# Fitting a minibinder to a PemK/MazF family toxin

How do you cover a protein surface on which oily side chains lie right beside charges of both signs? Burying a hydrocarbon is generally favorable, but taking water away from a charge is costly unless a partner is waiting. That was the problem posed by our target, a PemK/MazF family toxin from a type II toxin-antitoxin system of Halobacteria. All structures and outcomes here were computed, and none was measured.

The target sequence was: MQADGRDYQPGDVVWTVDPFKTGTSVSRMFCIVSTRTHPFEDEQFVGCTLTTTDHAVAHPLYDHYWELGGTPEQSYILPLSLHTPRAANIQAPPDYAAIDDPWQGRITDALLDQIIEEIVWTLRRR

The 73-residue starting minibinder was: MTEEEMKRAALALFEKLMKEPDEGARTMAQIIYSLFQMAANMKDPARREERMREVLEAYQNFAEEVEEEKARQ

Predicted starting complex, target first:
Amino acid sequence: MQADGRDYQPGDVVWTVDPFKTGTSVSRMFCIVSTRTHPFEDEQFVGCTLTTTDHAVAHPLYDHYWELGGTPEQSYILPLSLHTPRAANIQAPPDYAAIDDPWQGRITDALLDQIIEEIVWTLRRR
Amino acid sequence: MTEEEMKRAALALFEKLMKEPDEGARTMAQIIYSLFQMAANMKDPARREERMREVLEAYQNFAEEVEEEKARQ
Repeated sequence: MQADGRDYQPGDVVWTVDPFKTGTSVSRMFCIVSTRTHPFEDEQFVGCTLTTTDHAVAHPLYDHYWELGGTPEQSYILPLSLHTPRAANIQAPPDYAAIDDPWQGRITDALLDQIIEEIVWTLRRR
Repeated sequence: MTEEEMKRAALALFEKLMKEPDEGARTMAQIIYSLFQMAANMKDPARREERMREVLEAYQNFAEEVEEEKARQ
């Protein structure tokens, strides 16, 4: 069953449940980098994980990188932590009662383009 | 390579790699194909063609890596 039926777009930052498909209730935030029209239309999106840990390879999400919304804690995007969370699992995290909307915001188009370029560049290396 | 030829090549790679027994290989094939489809939907023809080529190259490199890993086993 689809949780909210919204047509998320690249650049949206959302909460997901069980994003690694292990059957657990683990919740994580993702930056969406695909549309629903990829080969798993209506089933999955492609996304990069967010973390609150400042890794050397992470992109910090400073205030000016948010077109809309934001997160309460400083967050970072990990472009090489790619997963295919199920669309139906884009849901508010059950562990955080104060959050009732999985959508947290949308990053700027400039940052999104930079992230996609980094993903593509890394995937081209051999 | 024309855009139509790139679309056929990307689809052929996707169909081949989705037959792989390794779940990680199938997941990566899905991710790269999704990026290719996004590239193919870009509005600017020059940017579209450039991005399609970049992603297709990444797909071809990944497919070669899968075959090399199988040969080592």

In the starting model, the binder's first two helices met target loops, while its third lay along a target helix bearing Asp113, Glu117, Val120 and Arg124. Each round made one or more swaps in the best design so far, which I'll call the parent sequence.

## Round 1: F14I+R47N

The predicted interaction of the F14I+R47N variant lost strength against the parent sequence. Phe14, in the binder's first helix, had rested on target Pro39, and Arg47, in its third, had formed a salt bridge with target Asp113. The variant had no reliable bound arrangement. Losing the ring, the charge or both may have mattered, and neither swap was kept.

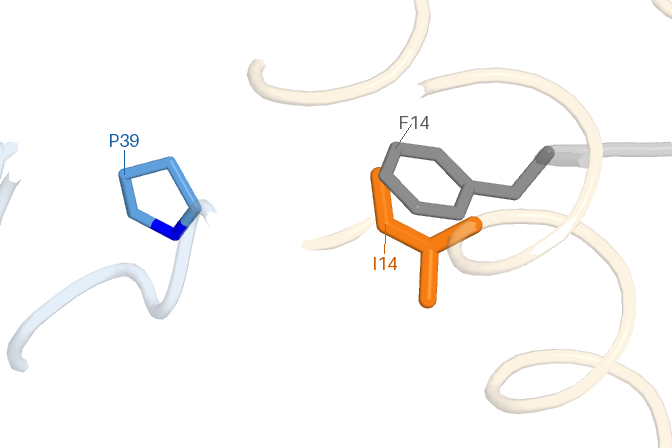
Here is F14I beside target Pro39, with the old side chain gray, the new one orange and the target blue. In every panel, a dashed line is a polar contact in that particular model; the text follows the consensus of the predictions, so the two can differ.

## Round 2: V55I

V55I was classed as neutral for predicted affinity. Valine and isoleucine both leaned on target Val120 from the third helix, although the variant lost a hydrogen bond from binder Asn61 to the backbone of target Arg124. Apparently an extra carbon fitted here without adding much, and the parent sequence stayed.

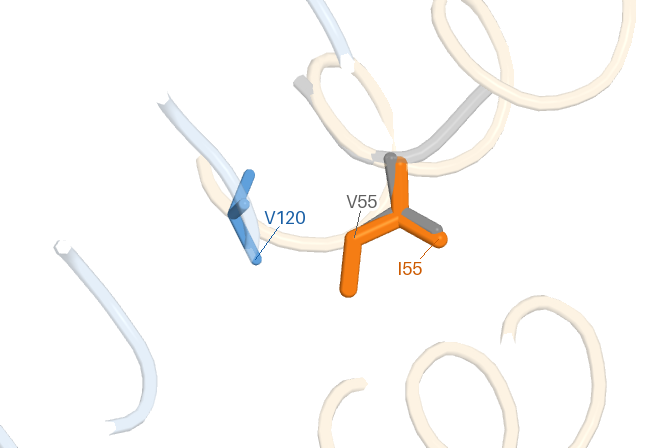
V55I is shown with target Val120.

## Round 3: E54F

With E54F in place, predicted binding fell. Binder Glu54, in the third helix, had lain against target Arg124 and paired with its charge. The phenylalanine variant could not be placed with confidence, so there were no new contacts to explain the result. Perhaps a rigid, bulky ring suited this spot poorly. Glutamate was retained.

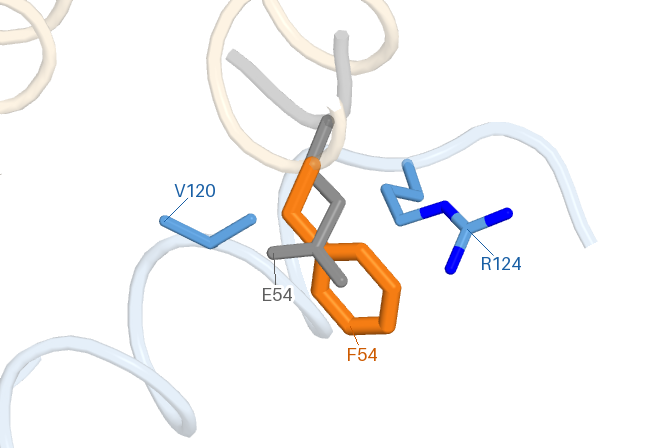
E54F is shown with target Val120 and Arg124.

## Round 4: Q30F+V55T

When Q30F+V55T was applied to the binder, computed binding went up sharply. In the second helix, Gln30 had touched only target Phe40, whereas Phe30 reached Thr37, Phe40, Gln44, Val46 and Thr84. In the third helix, Thr55 merely grazed target Val120, where valine had sat snugly.

It is tempting to credit the ring, since a broad nonpolar face can shield several loop residues from water at once. But neither swap was tested alone, so the gain belonged to the pair, and both entered the parent sequence.

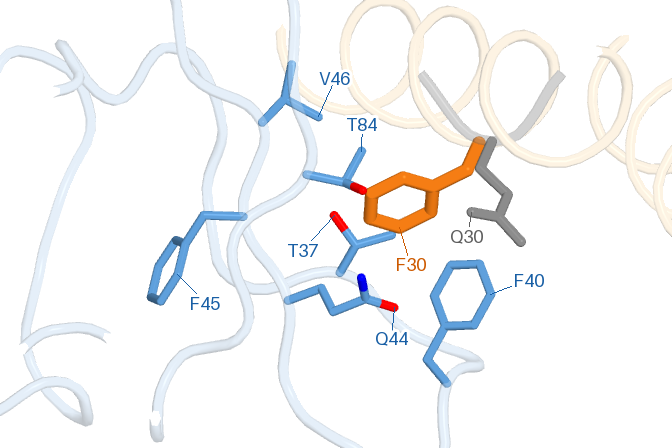
Q30F appears among target Thr37, Phe40, Gln44, Phe45, Val46 and Thr84.

## Round 5: E57S

After the binder underwent E57S, its complex was predicted to form about as readily as before. Glu57, in the third helix, had made a salt bridge with target Arg124, and serine still touched that arginine without the charge pairing. This bridge may have been worth little, as is common when water competes for both partners. The swap was not carried forward.

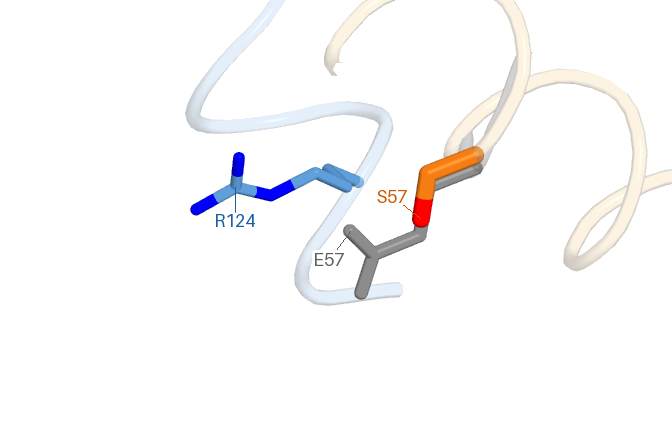
E57S is shown with target Arg124.

## Round 6: T55F

The modelled interaction of the T55F variant was far weaker than that of the parent sequence. Where threonine had just brushed target Val120, phenylalanine pressed against Ile116, Val120 and Leu123. Elsewhere, binder Met38 gained target Ile116 but lost Pro10, and binder Phe30 lost target Val46. Target Glu117 acquired a salt bridge from binder Arg51, along with a like-charged neighbor in binder Glu54.

My reading is that the ring made its own contacts at the price of shifting the rest of the interface. Thr55 stayed.

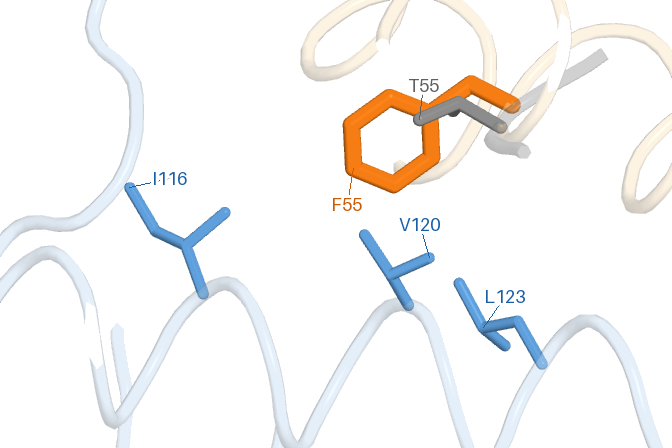
T55F appears with target Ile116, Val120 and Leu123.

## Round 7: I31Y

I31Y was classed as strongly affinity-reducing in the prediction. Ile31, in the binder's second helix, had nestled among target Val46, Leu82 and Thr84, and with tyrosine no dependable complex emerged. This largely nonpolar patch probably matched the shape of isoleucine better than a long ring tipped with a hydroxyl. The swap was dropped.

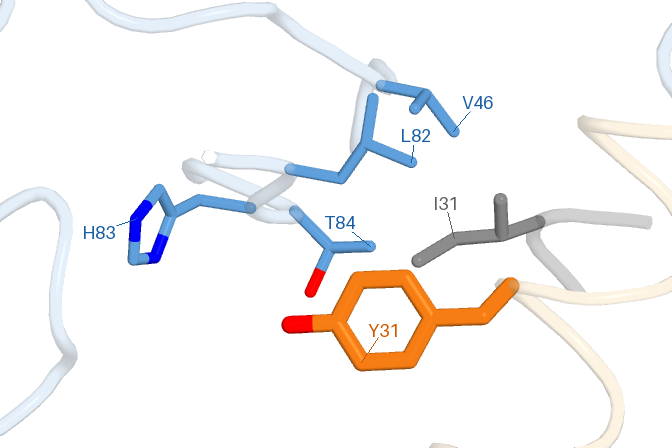
I31Y is shown with target Val46, Leu82, His83 and Thr84.

## Round 8: E50R

With E50R in place, predicted binding rose. Glu50, in the third helix, had made no lasting contact with the target, but Arg50 formed a salt bridge with target Glu117. Binder Arg51 also bridged to Glu117, and binder Asn61 met target Arg126, though binder Glu54 came near the like charge of Glu117.

Replacing an acid with a long, positive side chain plausibly suited this acidic stretch of the target helix. E50R joined the parent sequence.

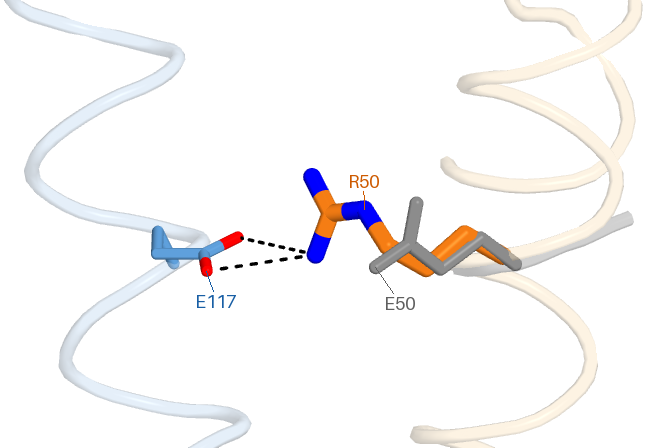
E50R is shown with target Glu117.

## Round 9: M42E

When M42E was applied, computed binding went down. Met42, in a binder loop, had lightly touched target Asp113, and glutamate put a negative charge next to that acid. Binder Met38 and Arg51 gained packing against target Ile116 and Glu117, respectively, while binder Glu68 lost its salt bridge to target Arg126. Repulsion seemed the simplest explanation, and methionine was kept.

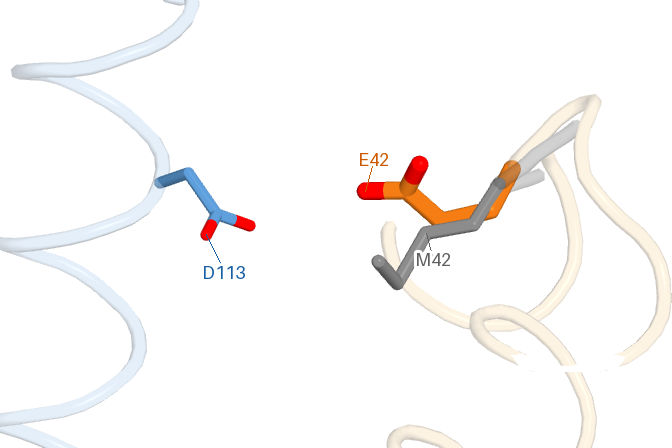
M42E appears beside target Asp113.

## Round 10: T55G

Once the binder underwent T55G, its complex was expected to form much less readily. Thr55 had made only glancing contact with target Val120, yet the glycine variant had no trustworthy placement at all. So faint a contact hardly explained the loss. Glycine's flexibility may have loosened the third helix, or the missing side chain may have left a gap. The parent sequence was unchanged.

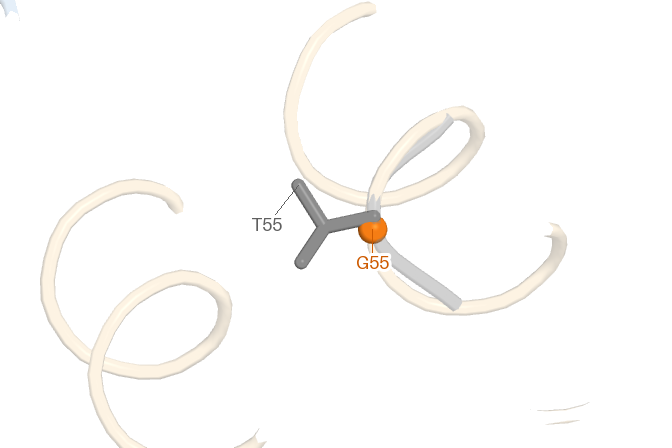
T55G is shown with the old binder laid onto the new pose and no target residue near enough to draw.

## Round 11: M38S

The predicted interaction of the M38S variant lost a great deal of strength. From the second helix, Met38 had spread across target Pro10, Val33, Ser34 and Thr35. Serine instead made a hydrogen bond to the backbone of Thr35, and the salt bridges from binder Arg51 to target Glu117 and binder Glu68 to target Arg126 disappeared. A small polar group apparently could not replace the packing of a long, pliable, nonpolar chain, so Met38 remained.

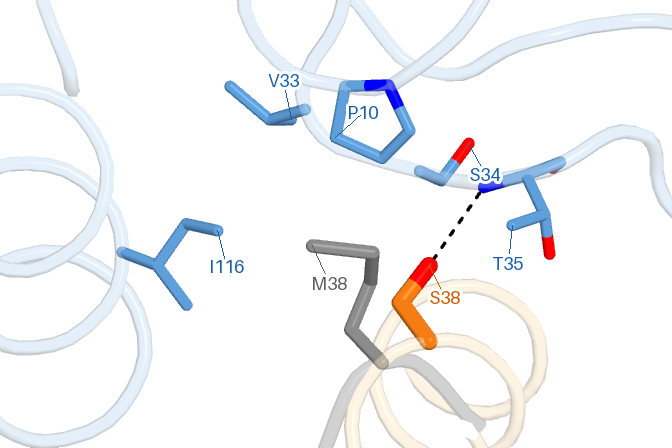
M38S appears among target Pro10, Val33, Ser34, Thr35 and Ile116.

## Round 12: R51D

R51D fell among the swaps that greatly reduced predicted affinity. Arg51, in the binder's third helix, had bridged to target Asp113 and Glu117, while the aspartate variant's position on the target was uncertain. A short, negative side chain was probably unwelcome so near those acids, and aspartate is also a poor helix former. The swap was set aside.

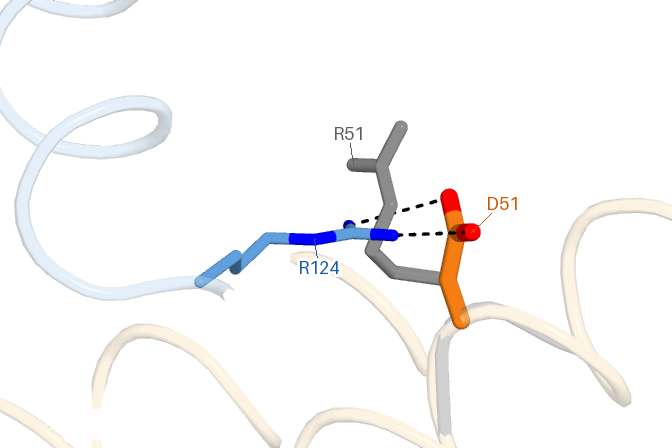
R51D is shown with target Arg124, the old binder laid onto the new pose.

## Round 13: I31V

With I31V in place, modelled binding fell steeply. Binder Ile31 had fitted against target Val46, Leu82 and Thr84, and shortening it by just one carbon left no convincing bound structure. Taken with the tyrosine result, this suggested a patch demanding about size and shape, where being nonpolar was not enough. Isoleucine stayed.

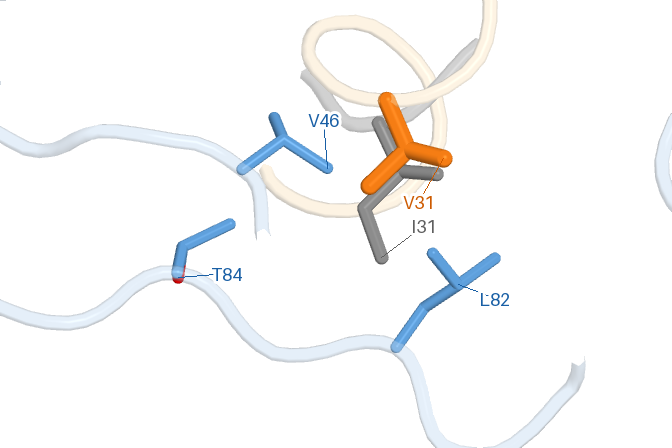
I31V is shown with target Val46, Leu82 and Thr84.

## Round 14: R51L

When R51L was applied, predicted binding went up. Arginine's salt bridges to target Asp113 and Glu117 gave way to leucine packed against Glu117 and Val120. Binder Ser34 now met the target's own Ser34 and Val46, binder Leu35 reached target Ile119, and binder Glu54 no longer sat close to target Glu117. In exchange, binder Ile31 lost target Leu82, and binder Arg47 lost its bridge to target Asp113.

So position 51 did not seem to need a positive charge. Leucine may have allowed closer seating on the nonpolar part of the target helix, which aspartate could not offer. R51L was carried forward.

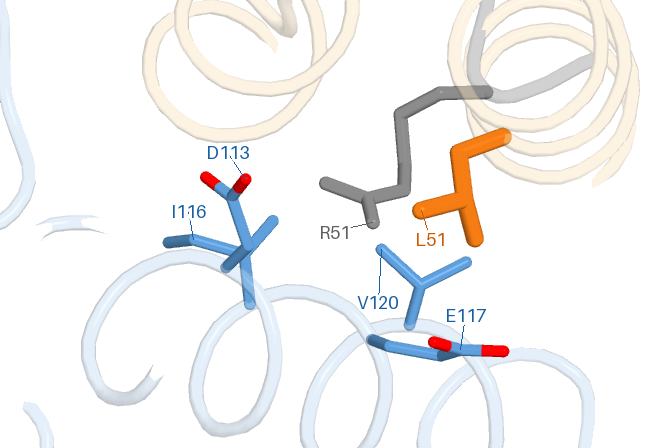
R51L appears with target Asp113, Ile116, Glu117 and Val120.

## Round 15: E54L

After E54L, the complex was predicted to form about as readily as with the parent sequence. Binder position 54 gave up its salt bridge to target Arg124, but leucine still lay against that arginine and also reached target Trp121. New packing may have offset the lost charge pair. That hinted that phenylalanine's earlier trouble involved its shape, although the parent sequence had changed since then. Glu54 was kept.

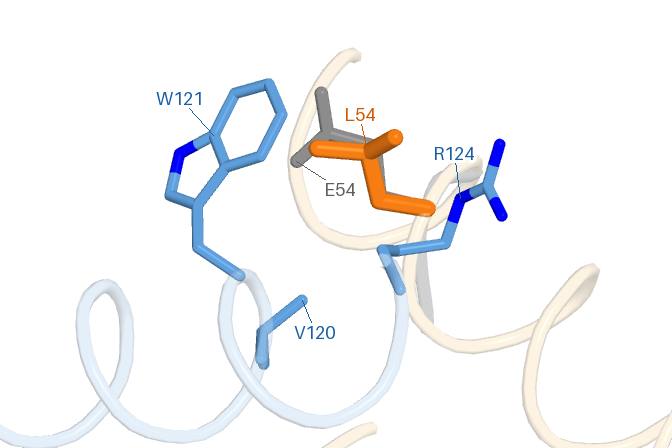
E54L is shown with target Val120, Trp121 and Arg124.

## Round 16: T55R

The computed interaction of the T55R variant was much weaker than that of the parent sequence. Arginine packed against target Val120, which threonine had only skimmed. Binder Met28 and Ile32 gained target Leu123, and binder Ile31 regained target Leu82. However, binder Phe30 lost target Phe45, and binder Ser34 lost target Ser34 and Val46. As with phenylalanine, a large residue here seemed to disturb the second helix's fit against the loops, and the swap was not kept.

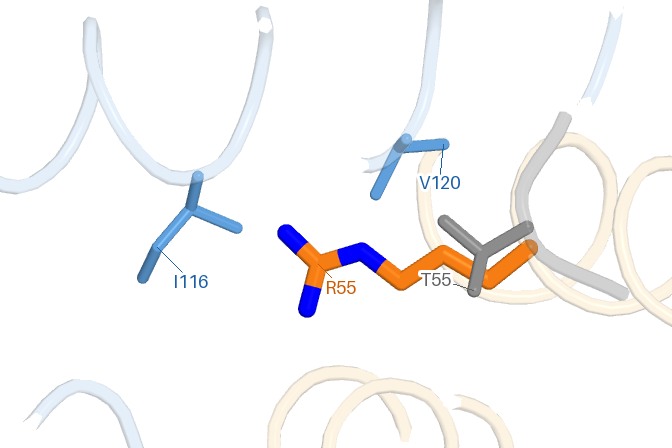
T55R appears with target Ile116 and Val120.

## The resulting design

The best-ranked variant carried Q30F+E50R+R51L+V55T. It was predicted to bind far better than the start, and its interface was modelled with confidence.

Its sequence was: MTEEEMKRAALALFEKLMKEPDEGARTMAFIIYSLFQMAANMKDPARRERLMRETLEAYQNFAEEVEEEKARQ

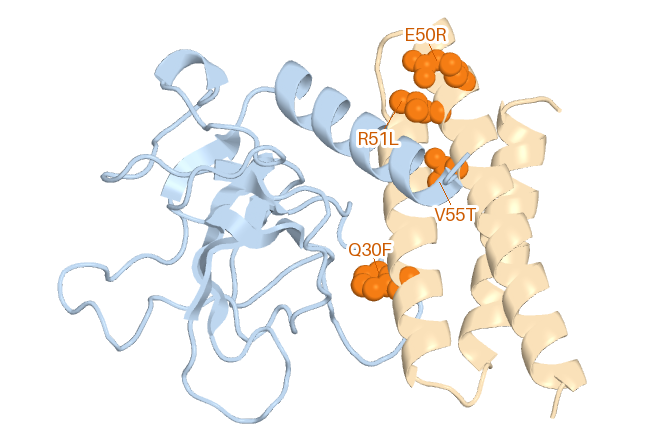
The whole final complex is shown with the target pale blue, the binder pale orange and the side chains that differ from the start as orange spheres.

## What this target wanted from a binder

The predictions favored a nonpolar center on the binder's second helix. That meant an aromatic Phe30 among the target loops, isoleucine at 31 against target Val46 and Thr84, and a long Met38 reaching target Pro10 and Val33. Remember that Phe30 was only ever introduced together with Thr55.

On the third helix, they favored a positive residue at 50 for target Glu117, leucine at 51 against target Val120, and a modest, branched side chain at 55, such as valine, isoleucine or threonine. The salt bridges from binder 54 and 57 to target Arg124 each looked replaceable, by leucine and serine respectively.

They disfavored acids at binder 42 and 51, a ring at 54, serine at 38, tyrosine or valine at 31, and either bulk or glycine at 55. Above all, they favored side chains that fitted their own patch while letting the rest of the interface stay seated.